The target is the KH domain of the KH domain-containing protein hrpk-2 from Caenorhabditis elegans.

Target sequence: PGIFQVRVPENMVARLIGRHGVEINRIRSESKAKCYLNAIRGNLDDKFMVCSGGVEEAAYAAYLT

Starting minibinder sequence: DRDRLEIEAQMKQDVEKKDGTTVTAHATATIILDKKKREVLLKYKVDDSGEKTKLLRFPKSTSFREQFLSAVDLFEALTIEAAQ

Predicted starting complex, target first:
Amino acid sequence: PGIFQVRVPENMVARLIGRHGVEINRIRSESKAKCYLNAIRGNLDDKFMVCSGGVEEAAYAAYLT
Amino acid sequence: DRDRLEIEAQMKQDVEKKDGTTVTAHATATIILDKKKREVLLKYKVDDSGEKTKLLRFPKSTSFREQFLSAVDLFEALTIEAAQ
Repeated sequence: PGIFQVRVPENMVARLIGRHGVEINRIRSESKAKCYLNAIRGNLDDKFMVCSGGVEEAAYAAYLT
Repeated sequence: DRDRLEIEAQMKQDVEKKDGTTVTAHATATIILDKKKREVLLKYKVDDSGEKTKLLRFPKSTSFREQFLSAVDLFEALTIEAAQ
């Protein structure tokens, strides 16, 4: 198992999610990884896109982000 | 817009040692891709090791996706090697 995290600037968060979650759900579906946005300690605006699962799946999800 | 990708990674690997026993290795890495240079910098640490660094360079024919996935494959291989 692995966890891959990508920092997402605040101004890119909505684009990553997409309308009605379409983009983030596409990433989940294509990669087969669990993906969610998580807060960054000390930063109120930026998020981590946290991708987890098998190493290959989580890595690919992070790449798609 | 995608000239650079920086990823923080963690993995856990069950590794069979030379004596037949199995250990669980914990590894962390920062993986930094530079599309223009076709380079990937892998900074990684396995269990209690100090941080180690590998620089990968790729020919023009290697896609950005292939560069990244190759770096991940190397991270896995180095983690296994360190635990053995």

Every structure here, and every gain, loss or lack of change in binding, is a computed estimate rather than a measurement.

The first variant is R2Y, and the prediction is much weaker binding. R2, in a loop at the binder's N-terminus, hydrogen-bonds to the backbone of target Y63. With tyrosine there, the binder has no reliable placement on the target. A rigid ring may be unable to reach that backbone as a flexible arginine does. The starting sequence remains the working design.

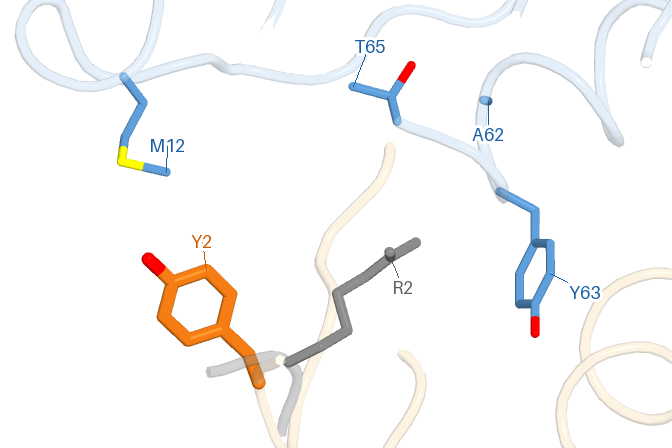
R2Y near target A62, Y63 and T65, with the old side chain in gray, the new one in orange and target residues in blue. These views use one predicted model apiece and draw its polar contacts as dashes; some don't hold up in repeat predictions, and the text doesn't count them.

As for A9V, the binder is expected to bind far worse. A9 lies in the binder's first strand, which pairs with a target strand, and its methyl group rests against target F4. The valine variant yields no trustworthy complex, suggesting that there is little spare room between the strand and that ring.

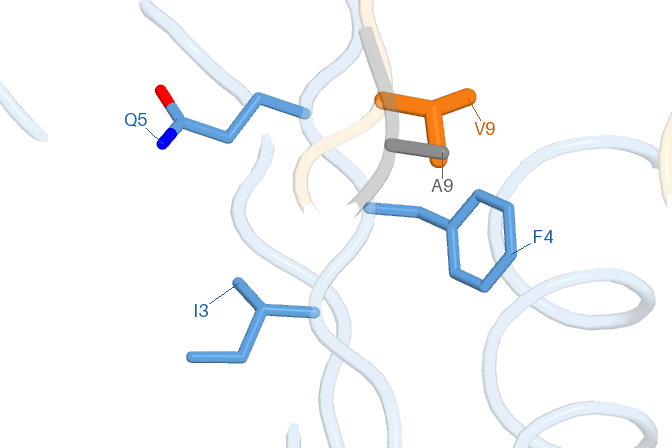
A9V beside target I3, F4 and Q5.

The binder is next altered by E6Y, and its predicted grip loosens sharply. E6, on the same strand, only grazes target Q5 and V6, yet the tyrosine variant cannot be positioned with confidence. Such marginal contacts do not explain the loss.

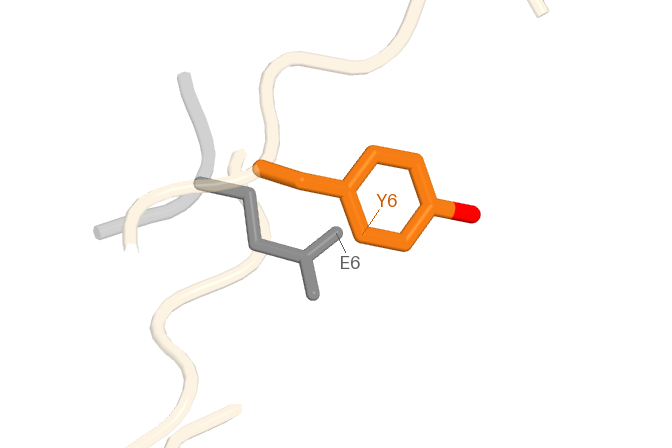
E6Y, with no target residue close enough to be drawn.

For K12T with R65E, the computed call is better binding. Threonine keeps the binder strand's backbone hydrogen bond to target P1, though it gives up the lysine's packing there. In the binder's first helix, R65 lay against target Y60 and Y63, whereas the glutamate touches only Y63. Reduced packing does not explain a gain, and neither substitution can be credited alone. Both enter the working design.

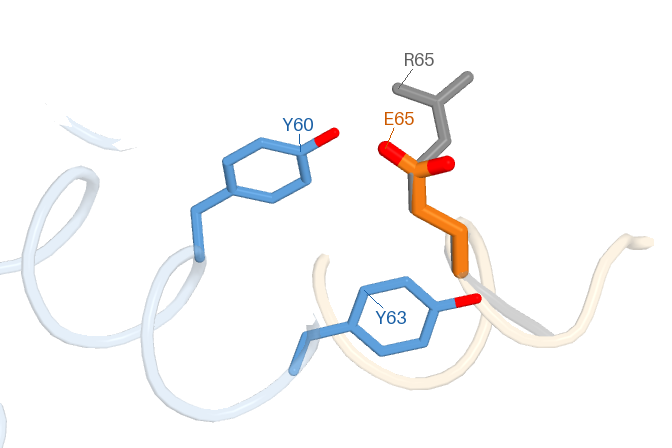
R65E beside target Y60 and Y63.

With F68Y, the binder ends up binding better in the model. F68, on the binder helix, packs against target A59 and Y63. Tyrosine preserves that packing and adds a hydrogen bond to the A59 backbone, although binder F64 eases away from Y63. The hydroxyl probably accounts for the gain, giving a polar anchor to a ring that already fits. Y68 is carried forward.

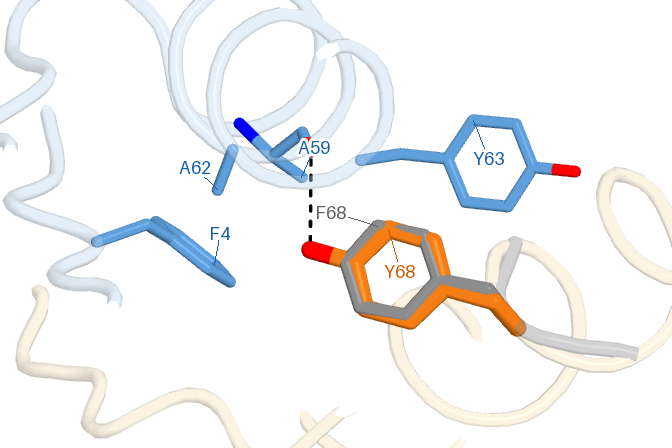
F68Y among target F4, A59, A62 and Y63.

E65R and L69W together greatly weaken the predicted hold. In the working design, binder E65 now lies against target Y60 and Y63 and makes a backbone hydrogen bond to Y63, while binder L69 just brushes target A59. The variant has no dependable pose. Since the starting design accommodated R65, the bulky tryptophan is the likelier culprit, but it is not tested alone.

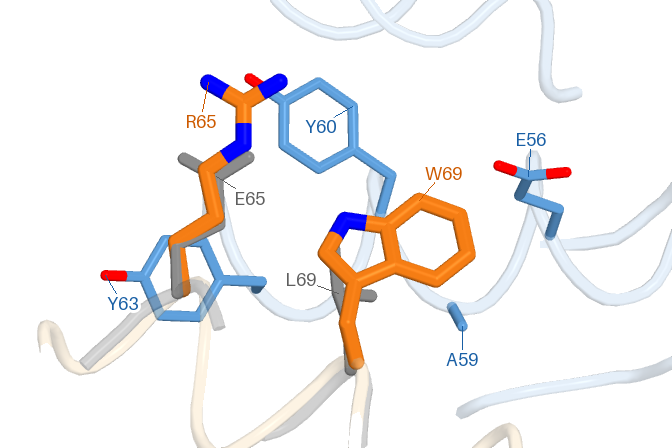
E65R and L69W, laid onto the earlier design's pose, near target E56, A59, Y60 and Y63.

The prediction for R2K with V72A is weaker binding. Binder R2, at this stage only skimming target Y63 and T65, becomes a lysine with no lasting contact. V72, on the binder helix, bridges target F4 and A59, but alanine reaches only F4. Elsewhere, binder L69 settles on A59 and binder E8 picks up target Q5 and F48, without making up the difference. An underfilled hydrophobic patch is a plausible cause, though the lysine may contribute.

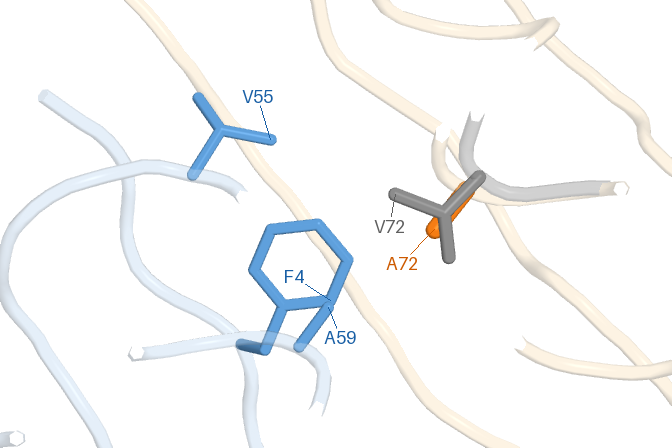
V72A facing target F4, V55 and A59.

As for E65D, the binder is expected to bind worse. Aspartate keeps the charge and still touches target Y63, but the packing on Y60 and the backbone hydrogen bond to Y63 disappear. Binder D73 also comes close to target E56, an unfavorable pairing of acids. Shorter reach may matter in this setting, as may that repulsion.

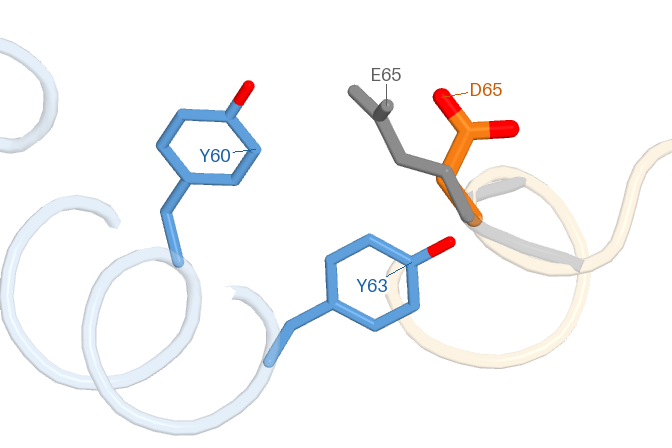
E65D beside target Y60 and Y63.

The next variant combines Q13N and Y68W, and its modelled grip is much looser. Q13, on the binder strand, loses its faint contact with target V55 on shortening. Tryptophan keeps the tyrosine's contacts, including the hydrogen bond to the target A59 backbone, and also reaches F4. However, binder L5 leaves target Y63, and binder E65 loses both Y60 and its hydrogen bond to Y63. The larger ring may displace its neighbors, although Q13N could share the blame.

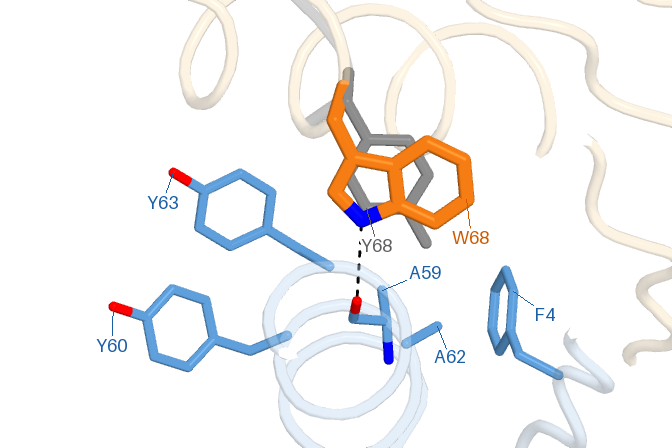
Y68W among target F4, A59, Y60, A62 and Y63.

For F64Y with Y68R, the computed verdict is far worse. Binder F64 makes only glancing contact with target Y63, whereas Y68 packs on A59 and Y63 and bonds to the A59 backbone. No credible complex emerges after the change. Trading that ring for a flexible, charged side chain in a largely nonpolar site seems the greater cost, but the two effects cannot be separated.

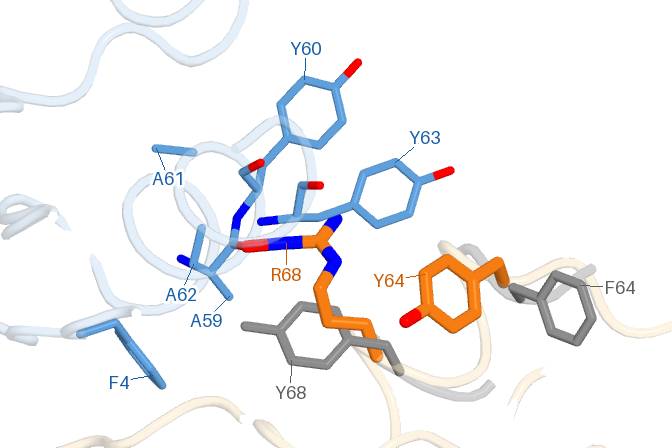
Y68R and F64Y near target F4, A59, Y60, A62 and Y63.

With I7V, the binder comes out binding better in the prediction. I7 projects from the binder strand onto target F4, V6 and A62. Valine, one methyl smaller, keeps F4 and A62, while binder L5 takes up target V6 and binder F64 returns to Y63. Binder E65 gives up Y60 and its hydrogen bond to Y63, so those contacts are evidently dispensable here. The trim may let the surrounding side chains seat more comfortably. V7 joins the working design.

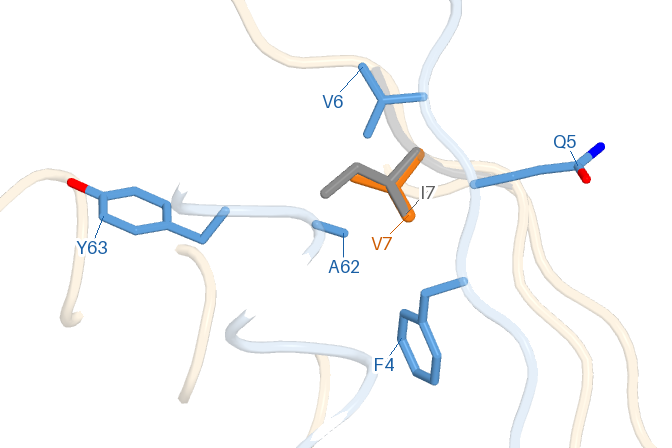
I7V among target F4, Q5, V6, A62 and Y63.

Altering the binder by E6N and E65D leaves its predicted grip about as it was. Asparagine grazes target Q5 and V6 just as the glutamate did. D65 stays on target Y63 and gains a backbone hydrogen bond to it, while binder R2 loses the bond it had regained to that residue's backbone. E65D was costly earlier, perhaps because E65 then had a Y60 contact to lose, though E6N could be compensating. Neither substitution is kept.

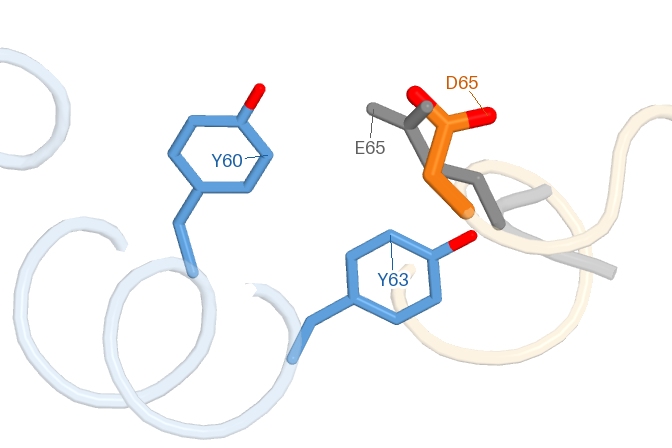
E65D next to target Y60 and Y63.

V72T draws a prediction of much weaker binding. Threonine has nearly the shape of the binder's valine but replaces a methyl with a hydroxyl, where the side chain meets target F4 and A59. The variant finds no convincing pose. With size essentially unchanged, the likely problem is burying a polar group against nonpolar surfaces.

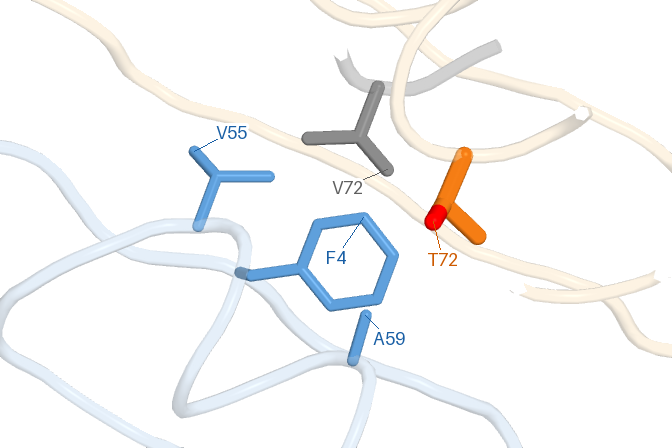
V72T facing target F4, V55 and A59.

As for E6V, the binder is expected to bind about as well as before. The new valine has the same slight contact with target Q5 and V6. Binder E65 recovers target Y60 and its hydrogen bond to Y63, while binder R2 and F64 let go of Y63. The charge at position 6 thus appears unimportant, and the earlier tyrosine may simply have been too bulky. The working design retains E6.

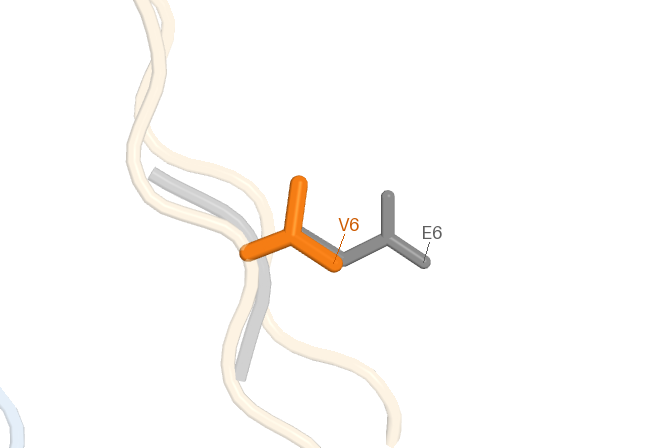
E6V, with no target residue near enough to appear.

The binder is then changed by R2H and M11Y, which greatly loosen its computed hold. Histidine loses the arginine's hydrogen bond to the target Y63 backbone and finds no stable replacement. On the binder strand, tyrosine touches target V55 as methionine did, but neighboring binder Q10 stops packing on target I3. Either could be responsible, though every variant that replaces R2 has fared worse.

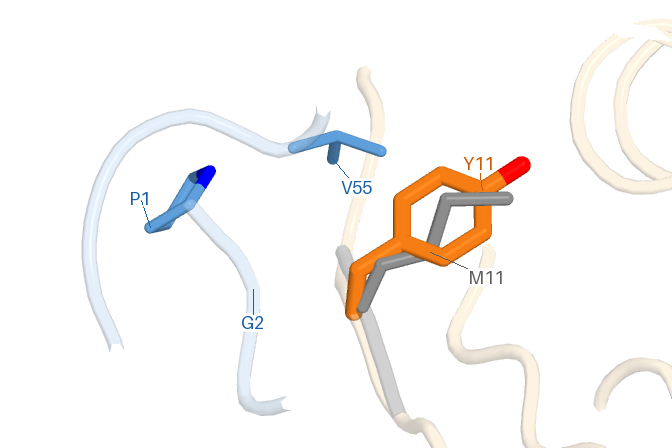
M11Y near target P1, G2 and V55.

For A9M, the predicted call is far worse. Methionine still contacts target F4, and binder V7 gains target V6, but packing is lost between binder L5 and target V6, binder Q10 and target I3, and binder F64 and target Y63. Taken with A9V, this suggests that extra bulk here, branched or flexible, upsets the fit well beyond the site itself.

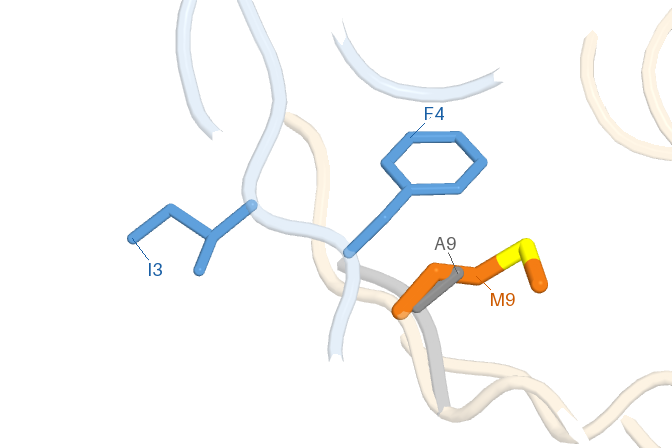
A9M beside target I3 and F4.

With E65W, the binder ends up binding far worse in the model. Where the glutamate touches only target Y63, tryptophan spreads over A59, Y60 and Y63 and adds a backbone hydrogen bond to Y63. Meanwhile, binder R2 loses its bond to the Y63 backbone and binder L5 leaves target V6. The ring may win its own contacts by shifting the rest of the interface, although these changes alone hardly explain so large a drop.

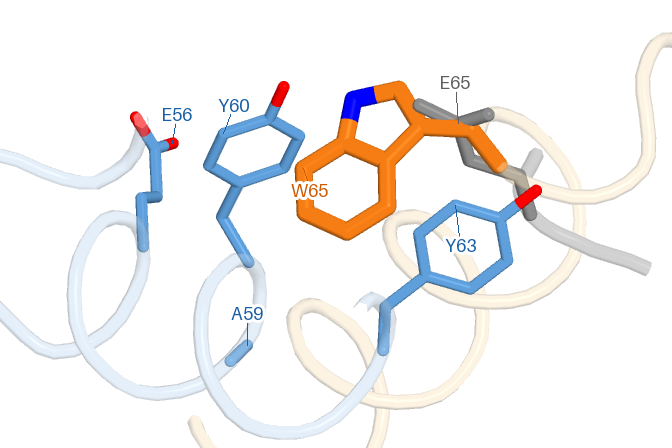
E65W near target E56, A59, Y60 and Y63.

The best design overall carries I7V, K12T, R65E and F68Y. It is predicted to bind far better than the starting sequence, with a confidently modelled interface.

Its sequence is: DRDRLEVEAQMTQDVEKKDGTTVTAHATATIILDKKKREVLLKYKVDDSGEKTKLLRFPKSTSFEEQYLSAVDLFEALTIEAAQ

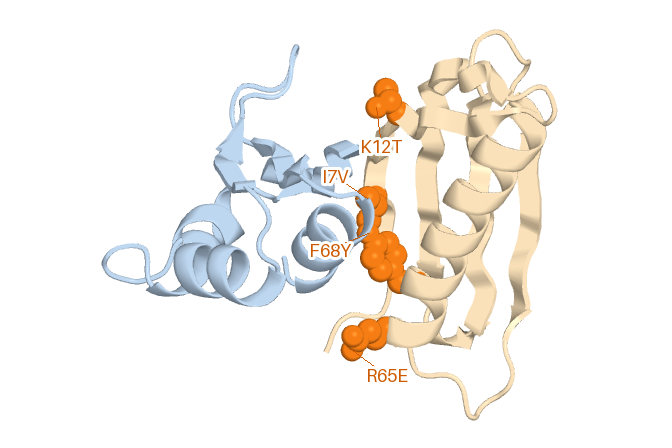
The whole final complex, with the target in pale blue, the binder in pale orange and the side chains that differ from the start as orange spheres.

Against this target, the predictions favor a binder that pairs a strand with the target's N-terminal strand and lays a helix across V55, A59 and Y63. Binder E8, Q10 and T12 make the backbone hydrogen bonds, to target Q5, I3 and P1 respectively. The strand's inward-facing side chains should be nonpolar and closely fitted: alanine at 9 against target F4, valine at 7 against F4 and A62, leucine at 5 against V6 and Y63, and methionine at 11 against V55.

On the binder helix, the predictions favor tyrosine at 68, which both packs and bonds to the target A59 backbone, and nonpolar valine at 72 over target F4 and A59. Binder F64 and E65 flank target Y63, with glutamate the safest choice tried at 65, and arginine is best kept at 2, where it can reach the Y63 backbone. Binder E76 packs on target V55 but sits near the like-charged E56, a possible liability that remains untested.

The changes to avoid are added bulk at binder position 9, a polar group at 72, and large rings at 2, 6 or 65. Tryptophan at 68 or 69 is also suspect, though each appears only alongside another substitution. Here the modelled gains come with a snug fit, while larger side chains that touch more of the target tend to cost their neighbors contacts.